# Nanobody mutations against a MerR family transcriptional regulator

The target is a MerR family transcriptional regulator from Actinomycetota, possibly a single domain of it.

Target sequence: MNADRHTGPAGRDLAAEQAVELTVVARQAGVKIVHVRRYLEFGLFEPHPAAVAETPRFDPSSAARVARAERLRRDLGLNYAGAVLACELLDRISELKARL

Starting nanobody, numbered sequentially: QVQLQESGGGLVQAGESLRLSCAASGGTFSILVMGWFRQAPGKEREFVASIRLLTGRTYAMDFVKGRFTISRDNSKNTLYLQMNSLKPEDTAVYYCAASPRFFRSSDPSDYDYWGQGTQVTVSS

A model of the two together, with the target as the first chain:
């Protein structure tokens, strides 16, 4: 079984077909697009690698990451870099707990 | 203060591999980002890859994805660049860089500390 799946001649997979535009990420996160673009610049989330649309597309789970970063930025008074770092540290903590 | 020293450069044939090392010393606990840049003759310094030291998150330019891997040792005092499937176009002086600031990691102006560089030459 390979997650090869659906990448027939069109070069897509099912995950790529579920990918959304940045404006959708912003709407789902409840975060203004200007902030979402800053989080993208810092690498909080990335374009879906298999998406073939003219504009970059993103996994829908990106909205939850953006919402978390924005809450941290606003509630703790962090700049964008601090909010992204905080999210990455929380991910790292989760990874380490999973190995216990 | 922070001092960076690259090693591991040299002459290799196309298709071969090379591993660059960067030893960091002096005040290194404050460093948040390290990265590799390269500069071919007559060209501007070009971002290759970076790593955020606290999280291990890496970034690399598209032209090297799948071929180059940035990493660090457990002590976090040594940065590596594993370069596989080398091409003549990879010929350049490779520089190690570090920053105490958490910024876009691809801009050379974000990096405060630089090594002297190590020459990598890939012949066909």
């Amino acid at each position: 079984m390979n997650a090869d799946r659906h990448t027939g001649p069109a070069g897509r997979d099912l995950a790529a077909e579920q990918a959304v535009e940045l404006t959708v990420v912003a709407r789902q996160a409840g975060v203004k697009i200007v902030h979402v673009r800053r989080y993208l610049e810092f690498g909080l989330f990335e374009p879906h690698p298999a998406a073939v649309a003219e504009t970059p597309r993103f996994d829908p789970s990106s909205a939850a990451r953006v919402a978390r970063a924005e809450r941290l930025r606003r509630d703790l008074g962090l700049n964008y870099a601090g909010a992204v770092l905080a999210c990455e540290l929380l991910d790292r903590i989760s990874e380490l707990k999973a190995r216990l | 203060q922070v001092q960076l020293q690259e090693s591991g450069g040299g002459l290799v044939q196309a298709g071969e591999s090379l591993r660059l090392s960067c030893a960091a010393s002096g005040g290194t606990f404050s460093i948040l980002v390290m990265g590799w840049f390269r500069q071919a003759p007559g060209k501007e310094r070009e971002f290759v890859a970076s790593i955020r030291l606290l999280t291990g998150r890496t970034y690399a330019m598209d032209f090297v994805k799948g071929r180059f891997t940035i990493s660090r040792d457990n002590s976090k005092n040594t940065l590596y660049l594993q370069m596989n499937s080398l091409k003549p176009e990879d010929t350049a002086v490779y520089y190690c860089a570090a920053s105490p600031r958490f910024f876009r990691s691809s801009d050379p102006s974000d990096y405060d500390y630089w090594g002297q560089g190590t020459q990598v030459t890939v012949s066909s």

All structures and binding effects described here are computed, not measured.

## CDR2 and the surface around target E88

The first design mutates the starting template with R52S in CDR2 and R104A in CDR3, and is predicted to bind far more weakly. Binder R52 forms a salt bridge with target E88 and hydrogen-bonds to the F42 backbone, while binder R104 only grazes the target. Serine lacks that charge and reach, but the variant has no reliable pose, and neither mutation is tested alone.

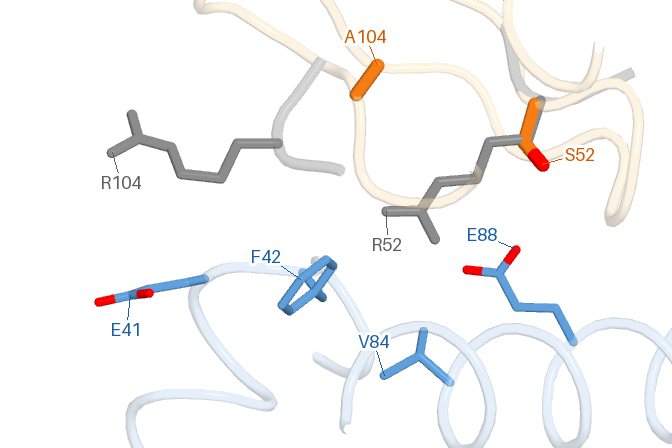
R52S and R104A overlaid on the earlier pose near target E41, F42 and E88, with old side chains gray, new ones orange and target residues blue. Here and below, any dashes link polar atoms that lie close in one sampled model; the text counts only contacts that most of the models share.

With T55H, computed binding goes down. Binder T55 hydrogen-bonds to target E88 and packs against E88 and L89. The bulkier histidine ring may not fit there, though the model cannot place this variant with confidence.

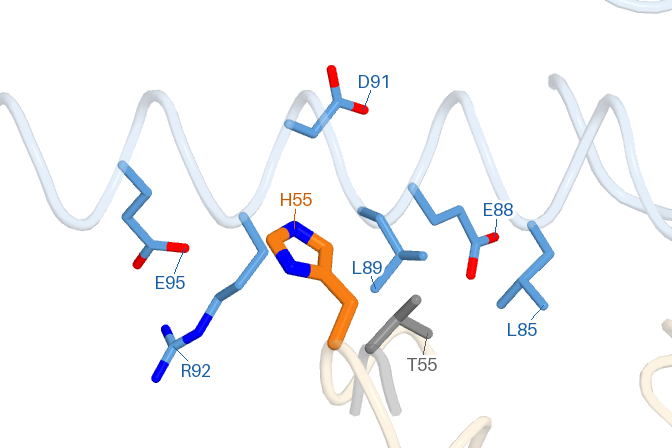
T55H beside target E88, L89 and R92.

The CDR2 pair T55L and R57Y also weakens predicted binding. Leucine lacks threonine's hydroxyl, and tyrosine replaces an arginine that lies against target E88 and hydrogen-bonds to the G43 backbone. The pose is uncertain, and either change could be responsible.

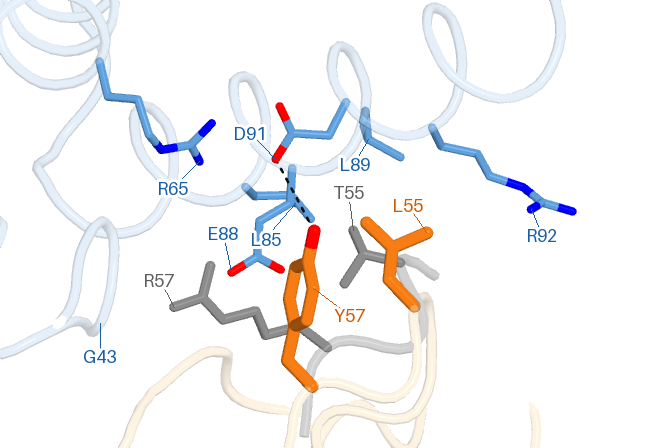
T55L and R57Y near target G43, R65 and E88.

Combining R57Y with Y59N gives weaker predicted binding, again without a dependable pose. Binder Y59 only brushes target E46, which makes the loss of R57 the likelier cause, even though its removal ends a close approach to positively charged target R65.

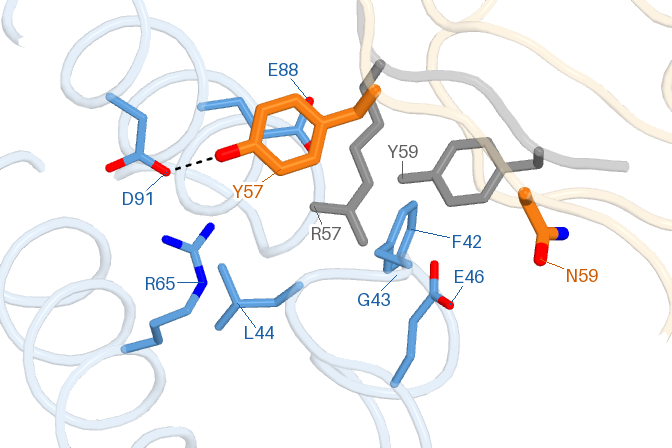
R57Y and Y59N near target G43, E46 and R65.

## CDR3 beside target F42

The F103L design is predicted to bind more tightly and becomes the template. Binder F103 hardly meets target F42, and leucine makes no lasting contact, but neighboring binder R104 now packs against F42. The smaller side chain may help indirectly by letting the loop settle.

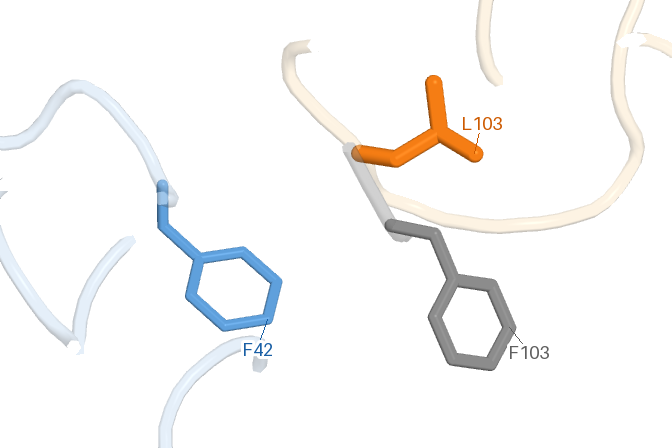
F103L beside target F42.

Computed binding goes down with R104M, so arginine stays. Both side chains pack against target F42 and G43, leaving the drop unexplained by contacts. Arginine's charge may matter near the acidic target residues E41 and E46.

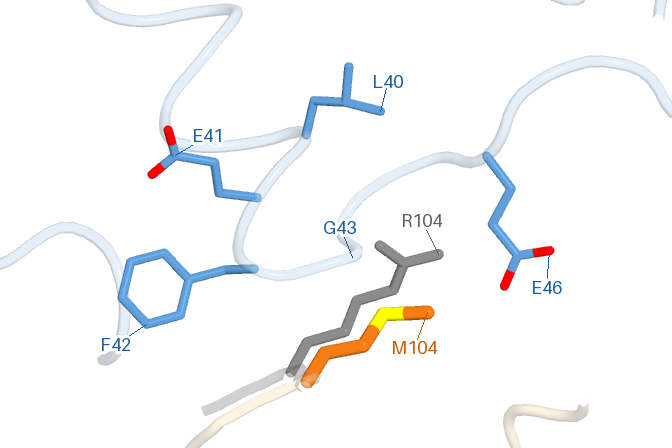
R104M near target E41, F42 and G43.

## CDR2 between target E46 and D91

R52K with T55S strengthens predicted binding, and both mutations join the template. The pose shifts: where binder R52 paired with target E88 and the F42 backbone, lysine forms a salt bridge with E46 and hydrogen-bonds to the G43 backbone, still packing on E88. Binder S55 keeps the hydrogen bond to target E88 but loses L89.

Their neighbors move too. Binder R57 leaves target G43 and E88 to lie against R65 and form a salt bridge with D91, while binder Y59 gains a hydrogen bond to the target's P47 backbone. The benefit may come from this whole rearrangement and cannot be assigned to either mutation.

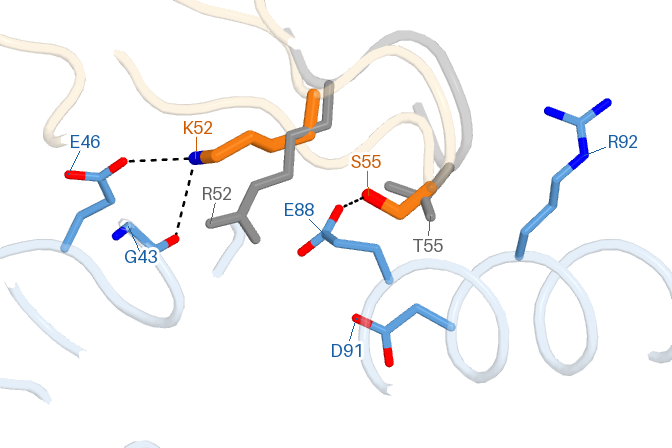
R52K and T55S near target G43, E46 and E88, with the old binder overlaid on the new pose.

## CDR3 and the hydrophobic patch at target V84

A design carrying F102V and R104K is predicted to bind much more weakly. Binder F102 spans target F42, V84, L85 and E88, whereas the smaller valine reaches only V84 and L85. Lysine at 104 still packs on target E41 but loses the backbone-to-backbone hydrogen bond with it. The damage extends to CDR2, where K52 loses its salt bridge and Y59 its hydrogen bond.

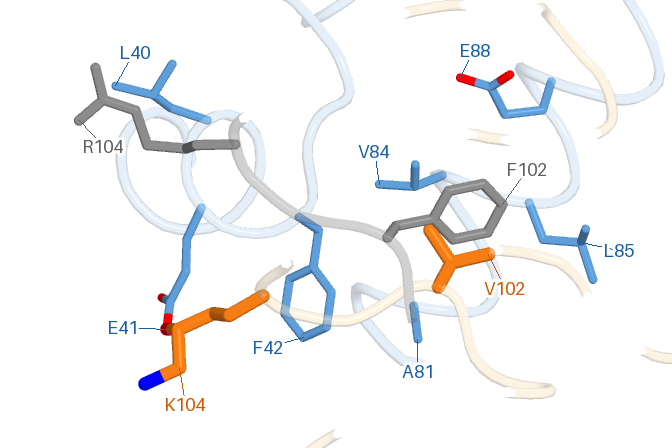
F102V and R104K near target E41, F42, V84 and L85.

Predicted binding is also weaker for F102I with L103N. Isoleucine touches target A81 and V84 but gives up F42, L85 and E88. Position 103 stays marginal with either residue, suggesting that a branched side chain at 102 cannot cover the patch as a flat ring does.

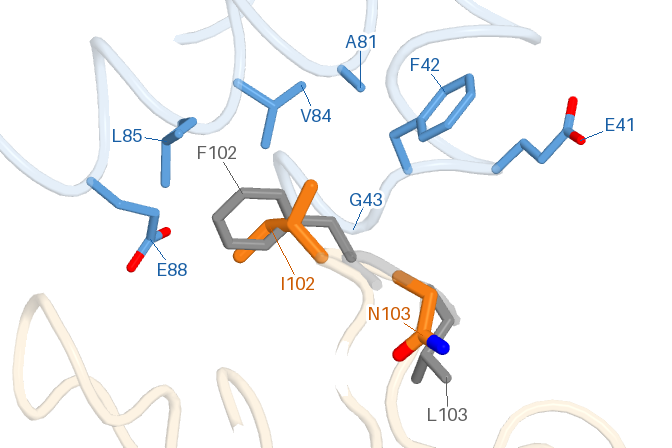
F102I and L103N near target F42, A81 and V84.

## Polar contacts with target E46, E88 and D91

L54T in CDR2 with S105N in CDR3 sends computed binding sharply down. Threonine turns a loose contact with the target helix into a hydrogen bond to E88, but asparagine loses the one binder S105 made with target E46. Binder R57 also switches its salt bridge from target D91 to E88. A new hydrogen bond need not repay what is lost elsewhere.

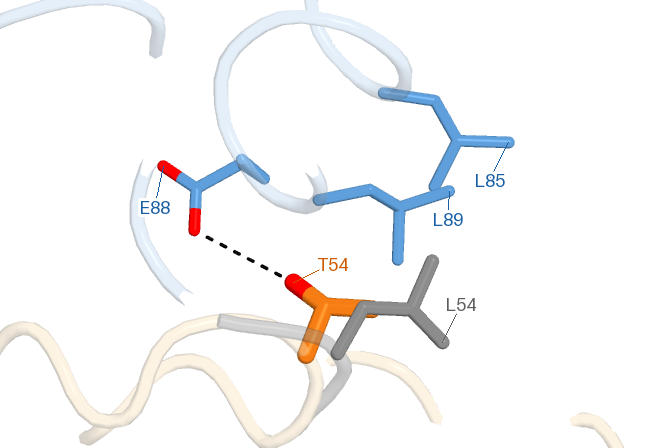
L54T beside target L85, E88 and L89.

R57S alone makes predicted binding far weaker. Serine cannot form the salt bridge to target D91 and only grazes E88. The pose shifts, with binder K52 leaving target E46 and G43 for E88 and F42, and binder Y59 losing its hydrogen bond. Arginine thus seems to anchor the template's pose despite the like charge of target R65.

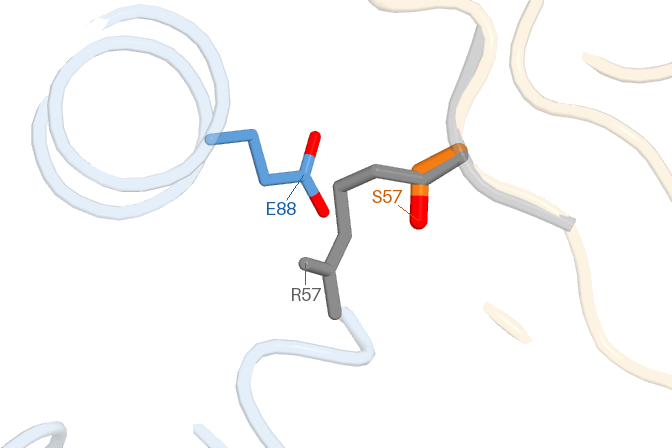
R57S near target E88, with the old binder overlaid on the new pose.

The Y59R design is predicted to bind far more weakly. Arginine adds a salt bridge with target E46 and keeps the hydrogen bond to the P47 backbone, but loses tyrosine's packing on P47 and P49. Binder F102 also slips off target F42. Aromatic rings sit well against prolines, and that fit appears to be worth more than another charge pair.

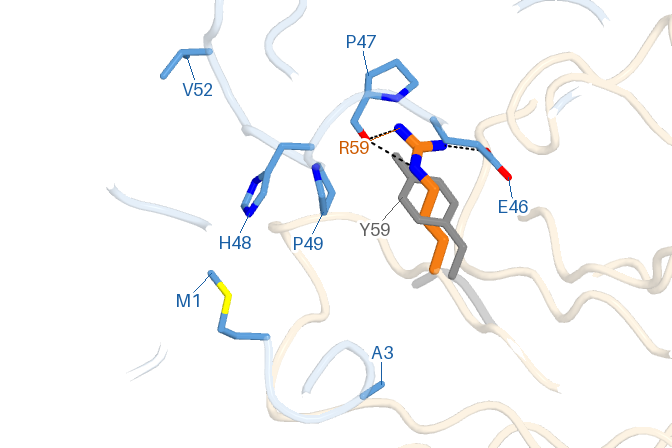
Y59R beside target E46, P47 and P49.

## The target surface from E41 to L89

With F102E and R104K, computed binding falls steeply and no trustworthy pose emerges. Glutamate would bring a negative charge to a hydrophobic patch beside target E88, a plausible penalty, though the lysine's share is unknown.

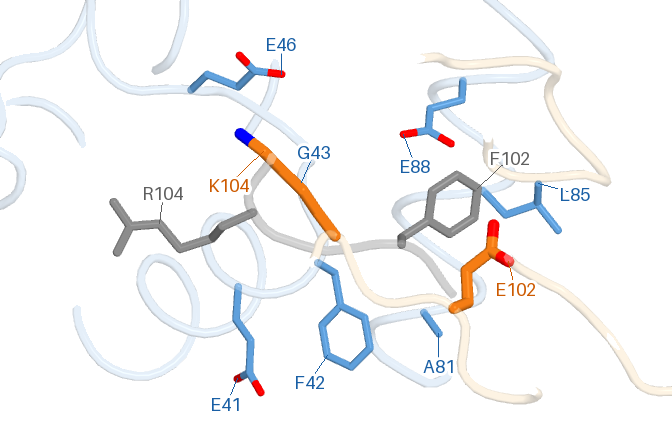
F102E and R104K near target E41, F42, L85 and E88.

L54F with L103F, which restores the original residue at 103, gives weaker predicted binding. Binder F54 packs on target L85 and L89, and binder F103 makes a backbone hydrogen bond with target F42, but binder F102 loses its packing on F42. The added rings may displace a more valuable contact.

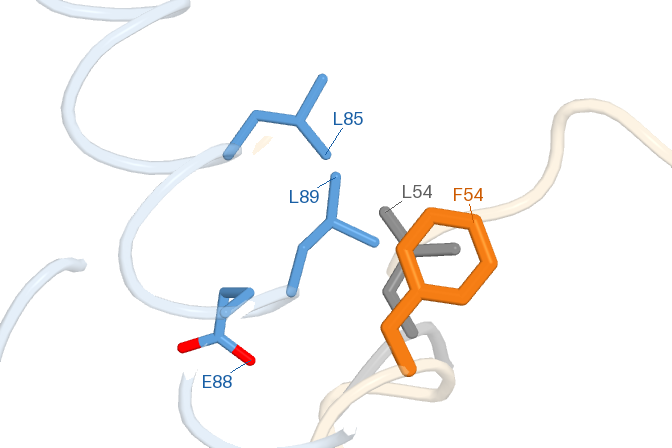
L54F beside target L85, E88 and L89.

For R104I, predicted binding is much weaker. Isoleucine rests against target E46 instead of E41, and the backbone hydrogen bond to E41 disappears. Binder R57 loses its salt bridge to target D91, and binder Y59 and D62 lose packing on the target's prolines. As with methionine, a hydrophobic side chain seems a poor substitute near these acidic residues.

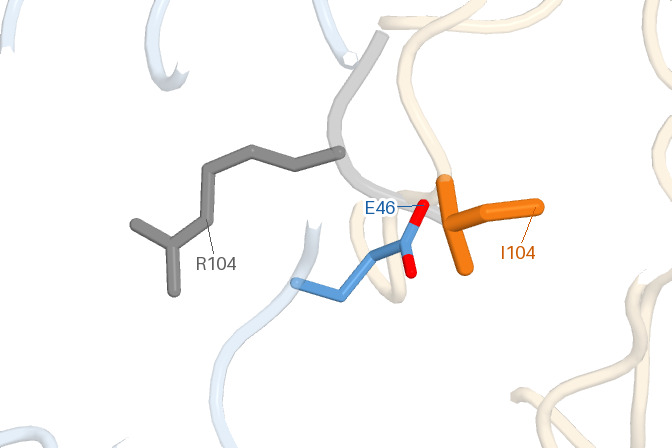
R104I near target E46, with the old binder overlaid on the new pose.

Pairing L54F with F102G lowers computed binding greatly and leaves the pose unresolved. Glycine removes the whole side chain that covers the target's hydrophobic patch and may loosen CDR3, although L54F could also contribute.

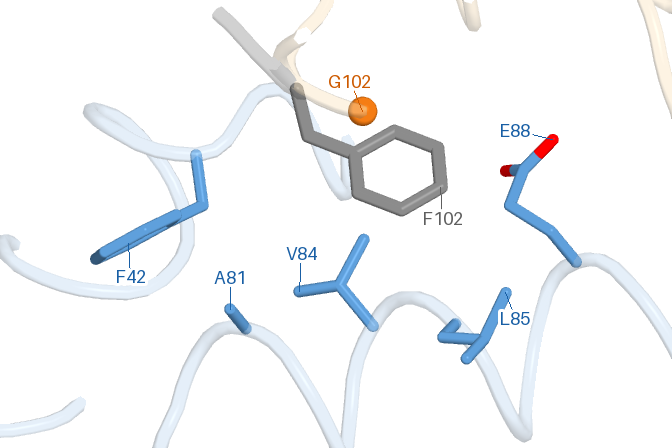
F102G overlaid on the earlier pose near target F42, V84 and L85.

L103W is predicted to bind far more weakly, and its placement is uncertain. Binder L103 only skims target E41, F42 and G43. Since leucine also outperforms phenylalanine here, a large ring may crowd the loop or alter its shape.

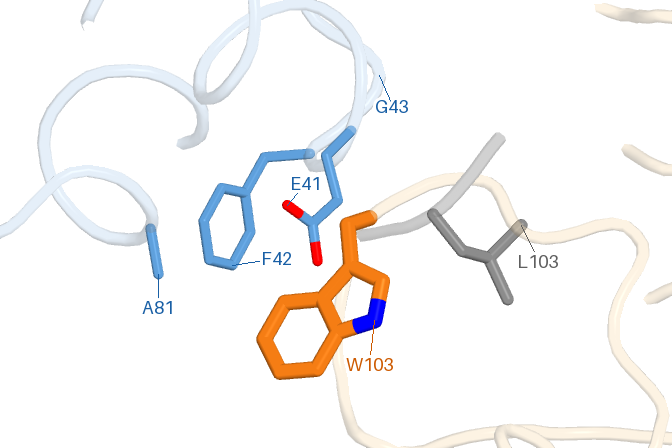
L103W near target E41, F42 and G43.

With L54I in CDR2 and D107N in CDR3, computed binding goes up, and both mutations are kept. Isoleucine packs against target E88 and L89, which leucine only brushed. Binder S55 gains a hydrogen bond from its backbone to target E88, while binder R104 loses packing on E41. Position 107 makes no persistent contact either way, but removing its negative charge could help against an acidic surface, so the credit remains unassigned.

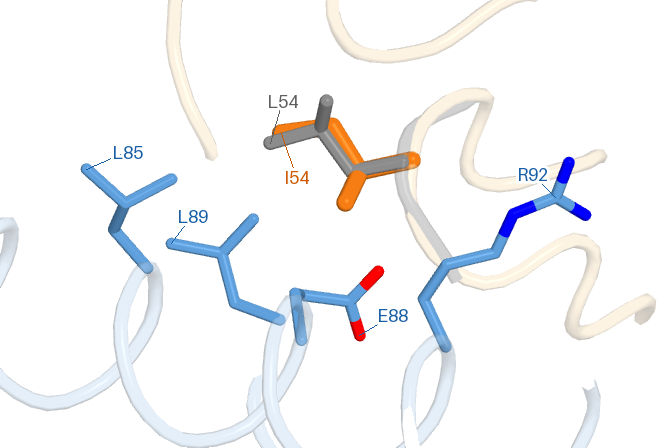
L54I beside target E88, L89 and R92.

## The whole interface

The best design carries R52K, L54I, T55S, F103L and D107N. It is predicted to bind far more tightly than the starting nanobody, with a confidently modelled interface.

Its sequence: QVQLQESGGGLVQAGESLRLSCAASGGTFSILVMGWFRQAPGKEREFVASIKLISGRTYAMDFVKGRFTISRDNSKNTLYLQMNSLKPEDTAVYYCAASPRFLRSSNPSDYDYWGQGTQVTVSS

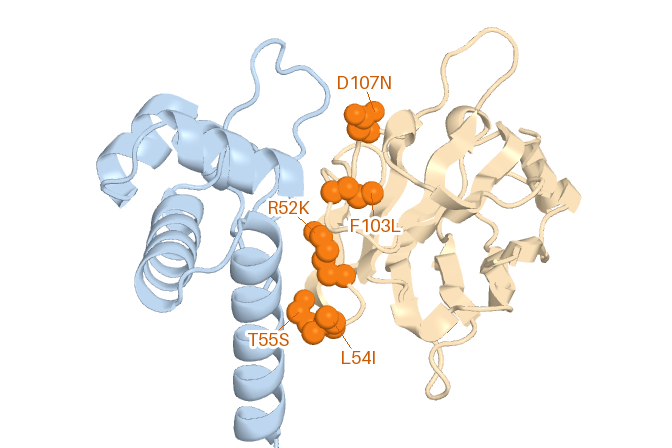
The final complex, with the target pale blue, the binder pale orange and mutated side chains as orange spheres.

The predictions favor a binder that covers the target's F42, V84 and L85 with an aromatic ring and meets the surrounding acidic residues with well-placed positive charges and hydroxyls. Binder F102 supplies the ring, K52 pairs with target E46, and R57 pairs with target D91. Binder S55 and S105 hydrogen-bond to target E88 and E46, respectively, while binder I54 offers a compact hydrophobic contact with target L89.

Along the target's proline-containing loop, the models favor tyrosine at binder position 59, supported by framework M61 and D62 against target P49. In CDR3 they prefer leucine at 103 and arginine at 104, which lies against target L40 and makes a backbone hydrogen bond with E41.

The changes to avoid, by these predictions, are large rings at binder position 103, histidine at 55, hydrophobic replacements at 104, serine at 57 and arginine at 59. Smaller or charged residues at 102 also fare poorly, though each is tested only alongside another mutation. Judge any new contact by whether the existing ones survive it.